The target was a stress-response A/B barrel domain-containing protein from Pyronema omphalodes.

Target sequence: MPCTHVVLCKFPHLSSETFQTVLAGFNNLLHTSRKPDGSPYIISGKAGHENSPSSSAWTTDHGYTHGFIVEFSSKEDRDYYLLEDPLHAEFAVEFVRLVPEAGEGKGNVLVFDFEGV

Starting minibinder, 92 residues: MTRPEKALLNLQDLMELIDKELAKGNDDSVQTLLMTAMIVFPVNKNTDKSTPVYKEMMKLLKSAKKKYEANKKKTGTKNPKIDALVDKIFSQ

Predicted starting complex, target first:
């Protein structure tokens, strides 16, 4: 069953320049990561800055400023990404170095995964 | 630098950030950093567990686990997904 991995970040102090560097690293991860047998396993991904419409009472960002989505064919592929993929591990380290400065310490990263068609 | 050596340096840096955020009482940041520390050195069936790098990595990961458990008790925080991740790493 397809698995969607969602990450929301409270990085109100993250500069656009630093975020572009993060996006470049994320894009490289999406296109370069492979399983040990050399097969690709990441279906797709997107990331960006918060862009909720200011006019809608339906929209509350709860202070989240940036989002990432990665799609997998299965929970097993998502688990490989999180626990075993060395390129993901390198990206994640660079990503969380931003937490103390960009996020001011409170609820900086929300991870929410689900299965669905 | 090899990928395991880079991972060890990254984990050392994360442990310093964890200590700084613990000192500030930033418990949510600590939890995020600890979660990342648990994945810094991907362990799989091909990992050479006999190397000094692996042994040092596991020593640091055990320290991170202790800090995670202490922070969980201090804050009363329940996170079953992080608990499961920790268990998976140390059951490999």

The site ran along a mostly helical face of the target, from L82 to P100, and continued through a loop to the strand residue V109. It mixed nonpolar side chains, such as L83, V93 and V96, with the charged E84, E90 and R97. The binder met it mainly with its first two helices.

Nothing here was measured at the bench: every structure and every effect on binding was a computed prediction. All mutations were in the binder.

## Variant 1

With the starting design as the baseline, T32L+I39T+P42K greatly raised predicted affinity. On helix 2, L32 kept threonine's contact with target V109 and also reached V96, plausibly a better fit between two valines. K42 traded proline's packing for a salt bridge to target E84, while binder V43 took over the contacts with target E84, P86 and A89. T39 settled against target L83, which binder L85 left. No single mutation could claim the gain, and all three were carried forward.

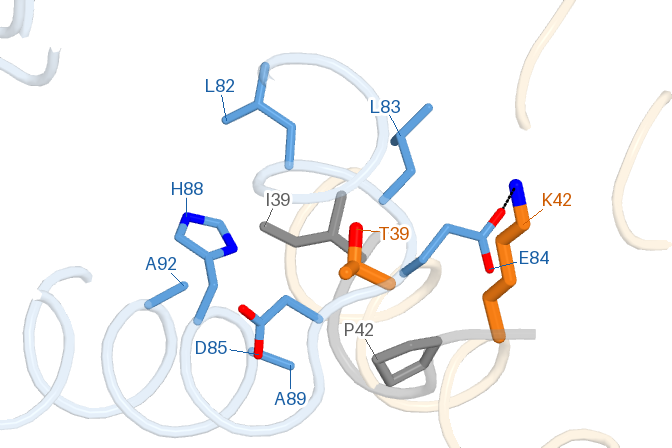
P42K and I39T near target L83, E84 and A89, with old side chains gray, new ones orange and target residues blue. These views use one predicted model apiece and draw its polar contacts as dashes; the description keeps to bonds found in a majority of the models.

## Variant 2

With N10I+E21D+L32N engineered in, the target was predicted to find the binder a far looser partner. No reliable pose emerged, so only the old contacts offered clues. Isoleucine could not reproduce N10's hydrogen bond to target R97, and a polar asparagine probably suited target V96 and V109 poorly.

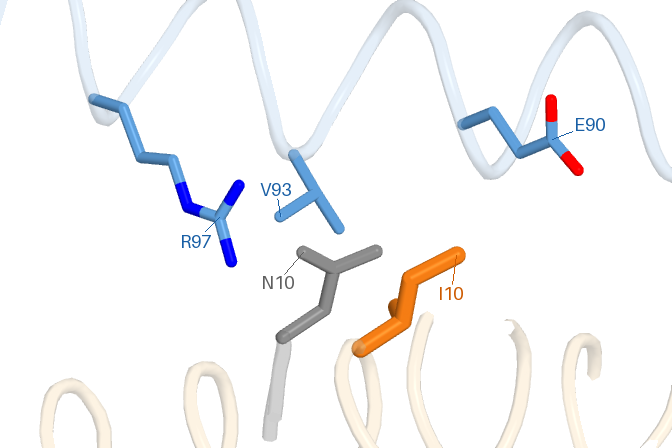
N10I beside target E90, V93 and R97.

## Variant 3

Once L14H+T36V+T39L was in the sequence, predicted affinity was lower. Yet H14 gained packing against target V96, V36 kept threonine's partners, and L39 added target A89. Binder D13 did lose its packing against target R97, but the contacts did not clearly explain the decline.

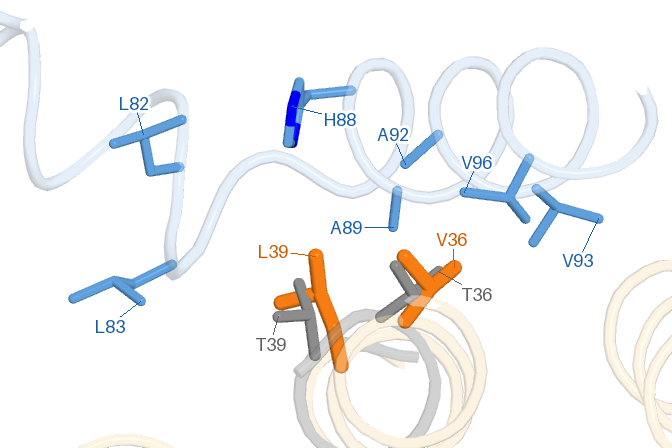
T36V and T39L with target L83, A89, A92, V93 and V96.

## Variant 4

Due to N26E+L32Y+V43I, the modelled interaction was severely undermined. In the binder's loop, E26 lay against target K106 but lost asparagine's hydrogen bond to the G105 backbone. Y32 only grazed target V96, suggesting that its ring fitted poorly where leucine had spanned two valines. I43 lost target A89.

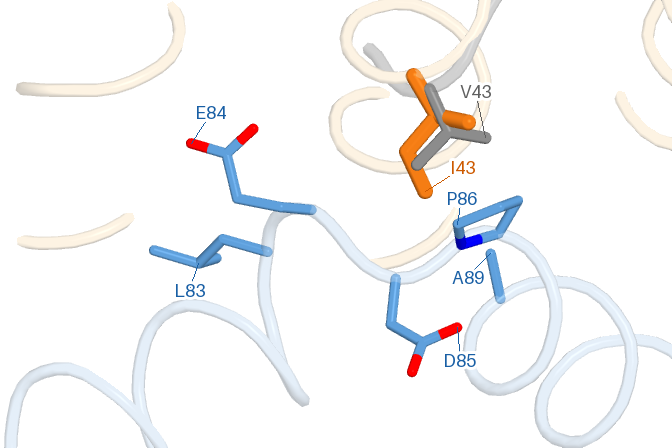
V43I near target E84, P86 and A89.

## Variant 5

Against the running best, K6P+L17A+L33E sharply lowered predicted affinity, and the binder could not be placed with confidence. K6 had formed a salt bridge with target E90, L17 had covered target R97 and P100, and L33 had rested on target V96. Proline may have disturbed helix 1, alanine offered less surface, and glutamate brought charge to a nonpolar contact.

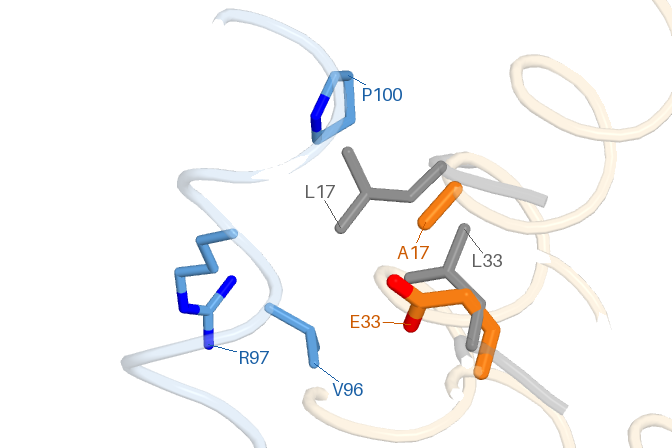
L17A and L33E, laid onto the earlier design's pose, with target V96, R97 and P100.

## Variant 6

Engineering in K6N+D13Q+E21Y made the binder a much looser partner in the prediction. Again there was no dependable pose. Neutral amides replaced the helix 1 charges that had paired with target E90 and R97, a likely cost, though tyrosine near target P100 may also have mattered.

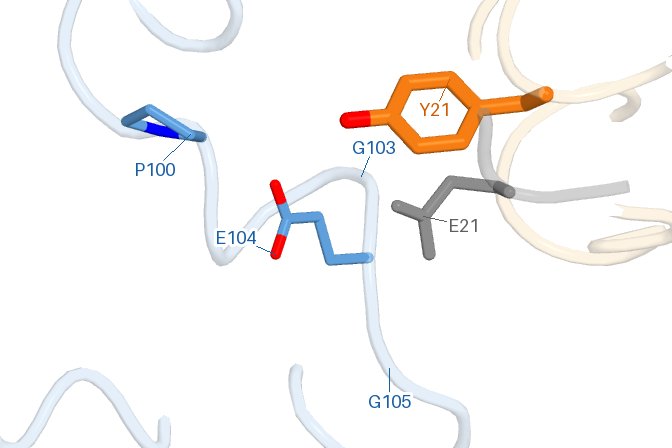
E21Y near target P100, G103, E104 and G105.

## Variant 7

Once T39I+K62Y+K88W was in place, predicted affinity was higher. Position 39 returned to its original isoleucine and still touched target L83, as binder K42 now did too. A nonpolar side chain might suit that leucine, but Y62 on helix 3 and W88 on helix 4 made no lasting target contact, and the source of the gain remained uncertain. This variant became the running best.

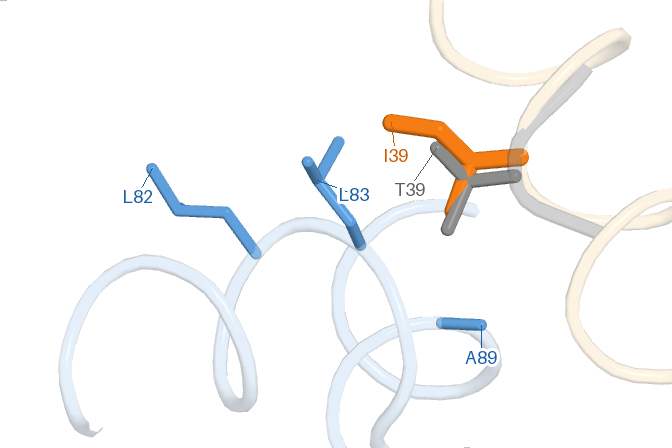
T39I beside target L82, L83 and A89.

## Variant 8

Because of K20I+L32I+K42W, the computed interaction was weakened. I32 held target V109 but lost V96, perhaps because isoleucine branches closer to the backbone. W42 replaced the salt bridge to target E84 with a hydrogen bond, although binder K45 picked up that charge. Position 20 stayed out of steady contact.

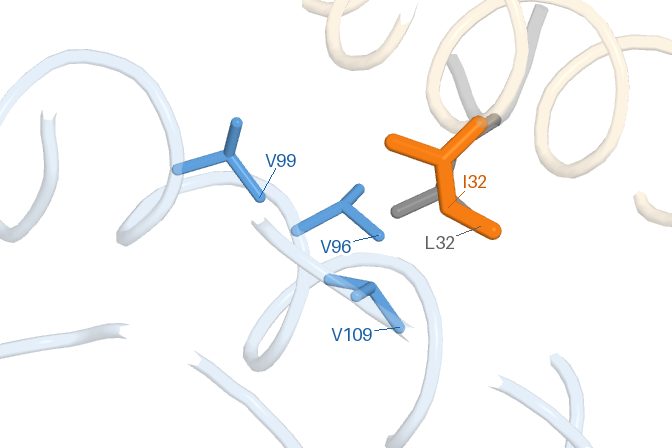
L32I with target V96, V99 and V109.

## Variant 9

With the running best as the baseline, K24H+L32F+K42R lowered predicted affinity. F32 kept both target valines and added F95, and R42 preserved the bridge to target E84. H24 lost a glancing contact with target P100, and binder I39 left target L83, but the contacts gave no clear explanation.

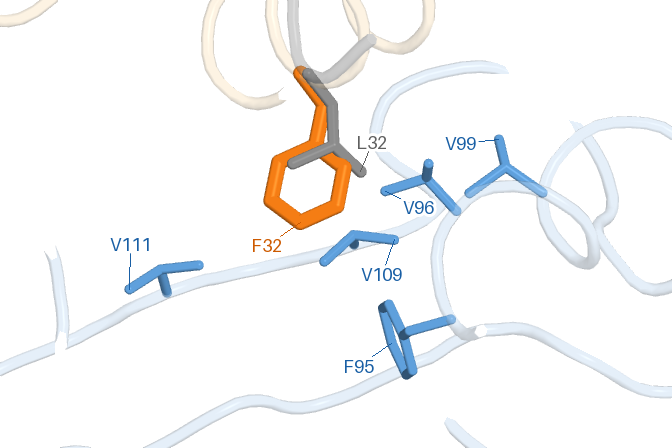
L32F among target F95, V96, V99 and V109.

## Variant 10

With D13F+L14Y+L17I built in, the target was expected to find the binder a far looser partner. F13 spread over target V93, V96 and R97 at the price of aspartate's salt bridge, Y14 met target V93, and I17 left target R97. The pose shifted, and binder L32 lost both its valines. The added bulk on helix 1 may have displaced helix 2.

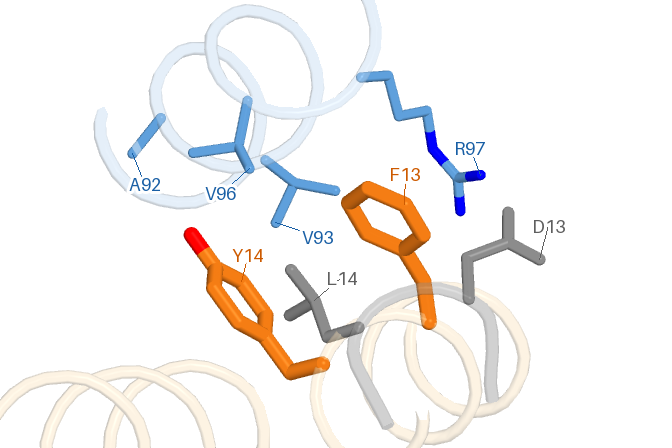
D13F and L14Y facing target A92, V93, V96 and R97.

## Variant 11

Once the sequence carried E21Q+L32F+K42Y, computed affinity was lower. Q21 still lay against target P100, but F32 this time missed target V96. Y42 kept target L83 and lost the bridge to E84. Binder K45 again paired with that glutamate, apparently without making up for the changes.

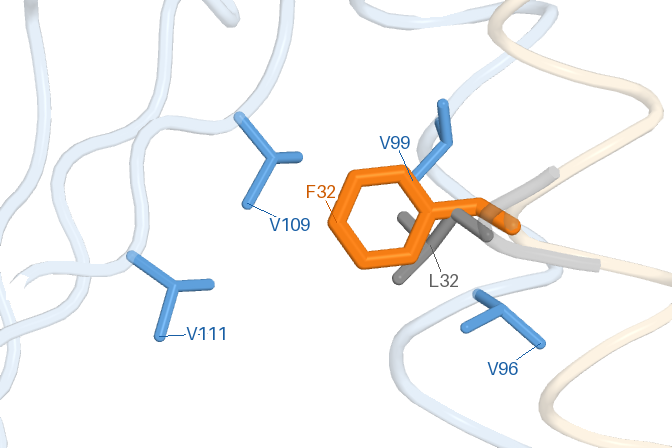
L32F near target V96, V99, V109 and V111.

## Variant 12

Due to E21W+D28A+S29H, the predicted interaction was undermined. W21 extended from target P100 to E101, and H29 also reached P100. A28 touched target K106 but gave up aspartate's hydrogen bond to the G107 backbone. That polar anchor may have been worth more than the new packing.

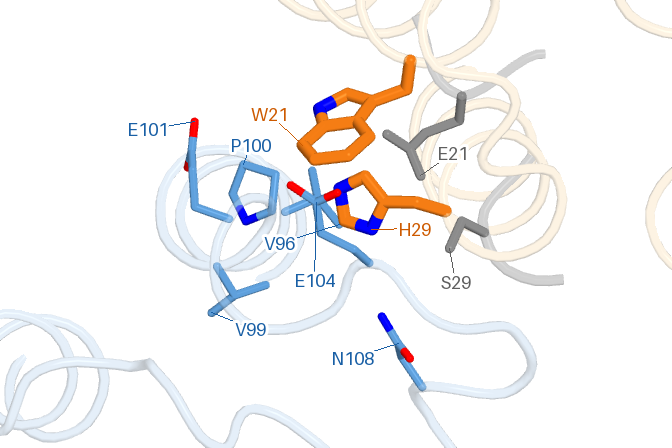
S29H and E21W near target P100, E101 and N108.

## Variant 13

Relative to the running best, N10V+L17I+E21Q reduced predicted affinity. V10 kept target V93 but could not hydrogen-bond to R97. I17 added target P100 as Q21 drew back from it. Binder K6 also lost its bridge to target E90, suggesting a less secure seat for helix 1.

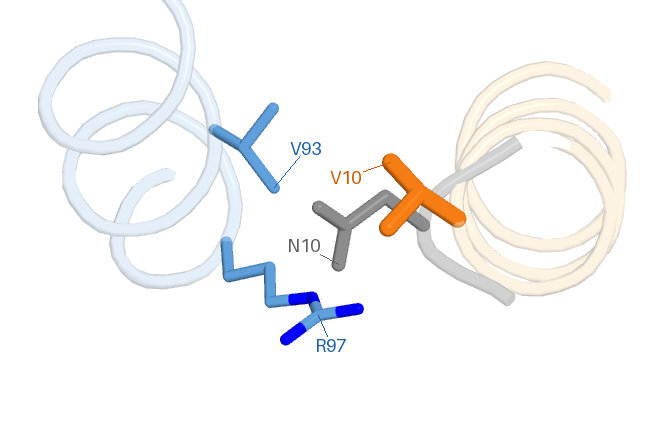
N10V beside target V93 and R97.

## Variant 14

Engineered into the binder, D13Q+L14R+E21N gave a far looser predicted partner, with no trustworthy pose. D13 had paired with target R97, and L14 had sat just beside target V93 and V96. Removing the acid while adding an arginine could have turned attraction to R97 into repulsion.

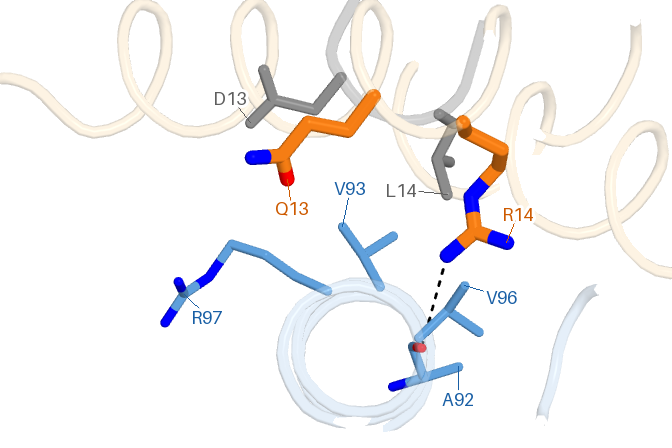
L14R and D13Q with target V93, V96 and R97.

## Variant 15

Once N10V+D13Q+L17D was introduced, predicted affinity was far lower. All three original side chains had engaged target R97. Now V10 touched only target V93, and neither Q13 nor D17 held a steady contact. An acid at position 17 apparently could not stand in for that arrangement.

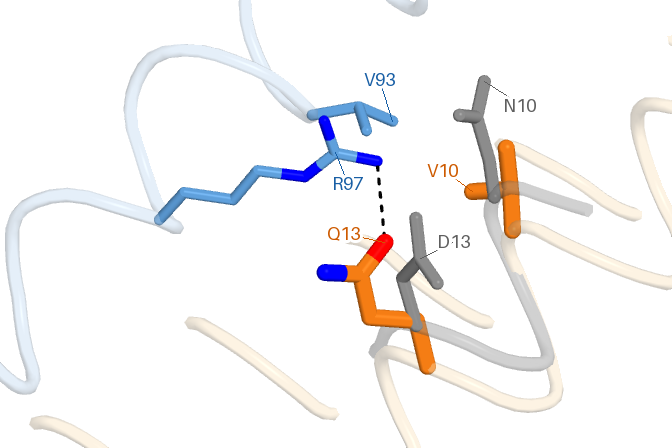
N10V and D13Q facing target V93 and R97.

## Variant 16

Owing to R3E+K6L+L32F, the modelled interaction was greatly weakened. E3 lost arginine's contact with target P86, L6 could not form lysine's bridge to target E90, and F32 lost target V109. Stripping positive charge from the start of helix 1 probably suited this acidic region poorly.

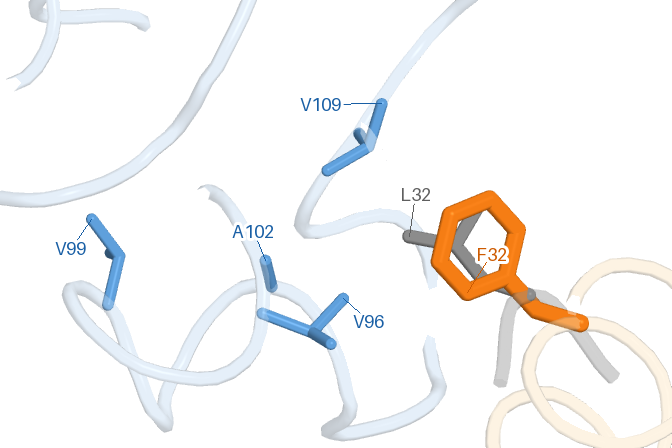
L32F with target V96, V99, A102 and V109.

## The design and its target

The best design overall was variant 7, predicted to bind far better than the start. It carried T32L+P42K+K62Y+K88W, with position 39 back at isoleucine.

Final sequence: MTRPEKALLNLQDLMELIDKELAKGNDDSVQLLLMTAMIVFKVNKNTDKSTPVYKEMMKLLYSAKKKYEANKKKTGTKNPKIDALVDWIFSQ

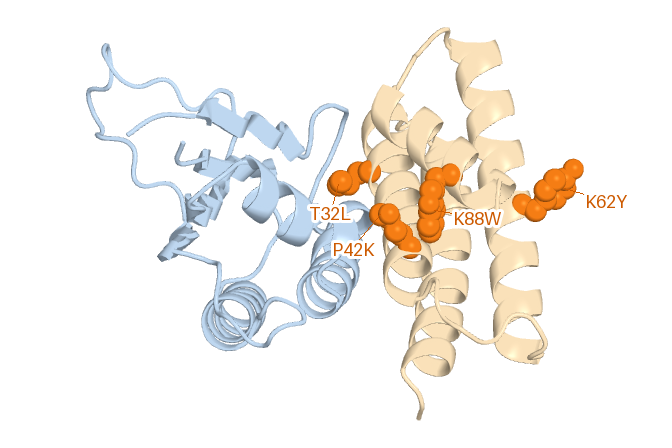
The final complex, with the target pale blue, the binder pale orange and side chains that differ from the start as orange spheres.

Because mutations always came in groups, the preferences at single positions remained inferences. On helix 1, the predictions favored complementary polar side chains: K6 for target E90, and the amide of N10 and acid of D13 for target R97, with L17 packed alongside. Binder R3 and E21 flanked these, against target P86 and P100.

On helix 2, they favored medium-sized side chains over the nonpolar surface: L32 across target V96 and V109, L33 and T36 around target V96, I39 on target L83, and V43 by target P86 and A89. Polar anchors held either end, with D28 bonded to the target's G107 backbone and K42 paired with target E84.

The predictions disfavored variants that removed the partners of target E90 or R97, put acids in place of binder L17 or L33, or exchanged binder L32 for a polar, aromatic or beta-branched residue. Adding contacts through larger side chains did not reliably improve predicted binding.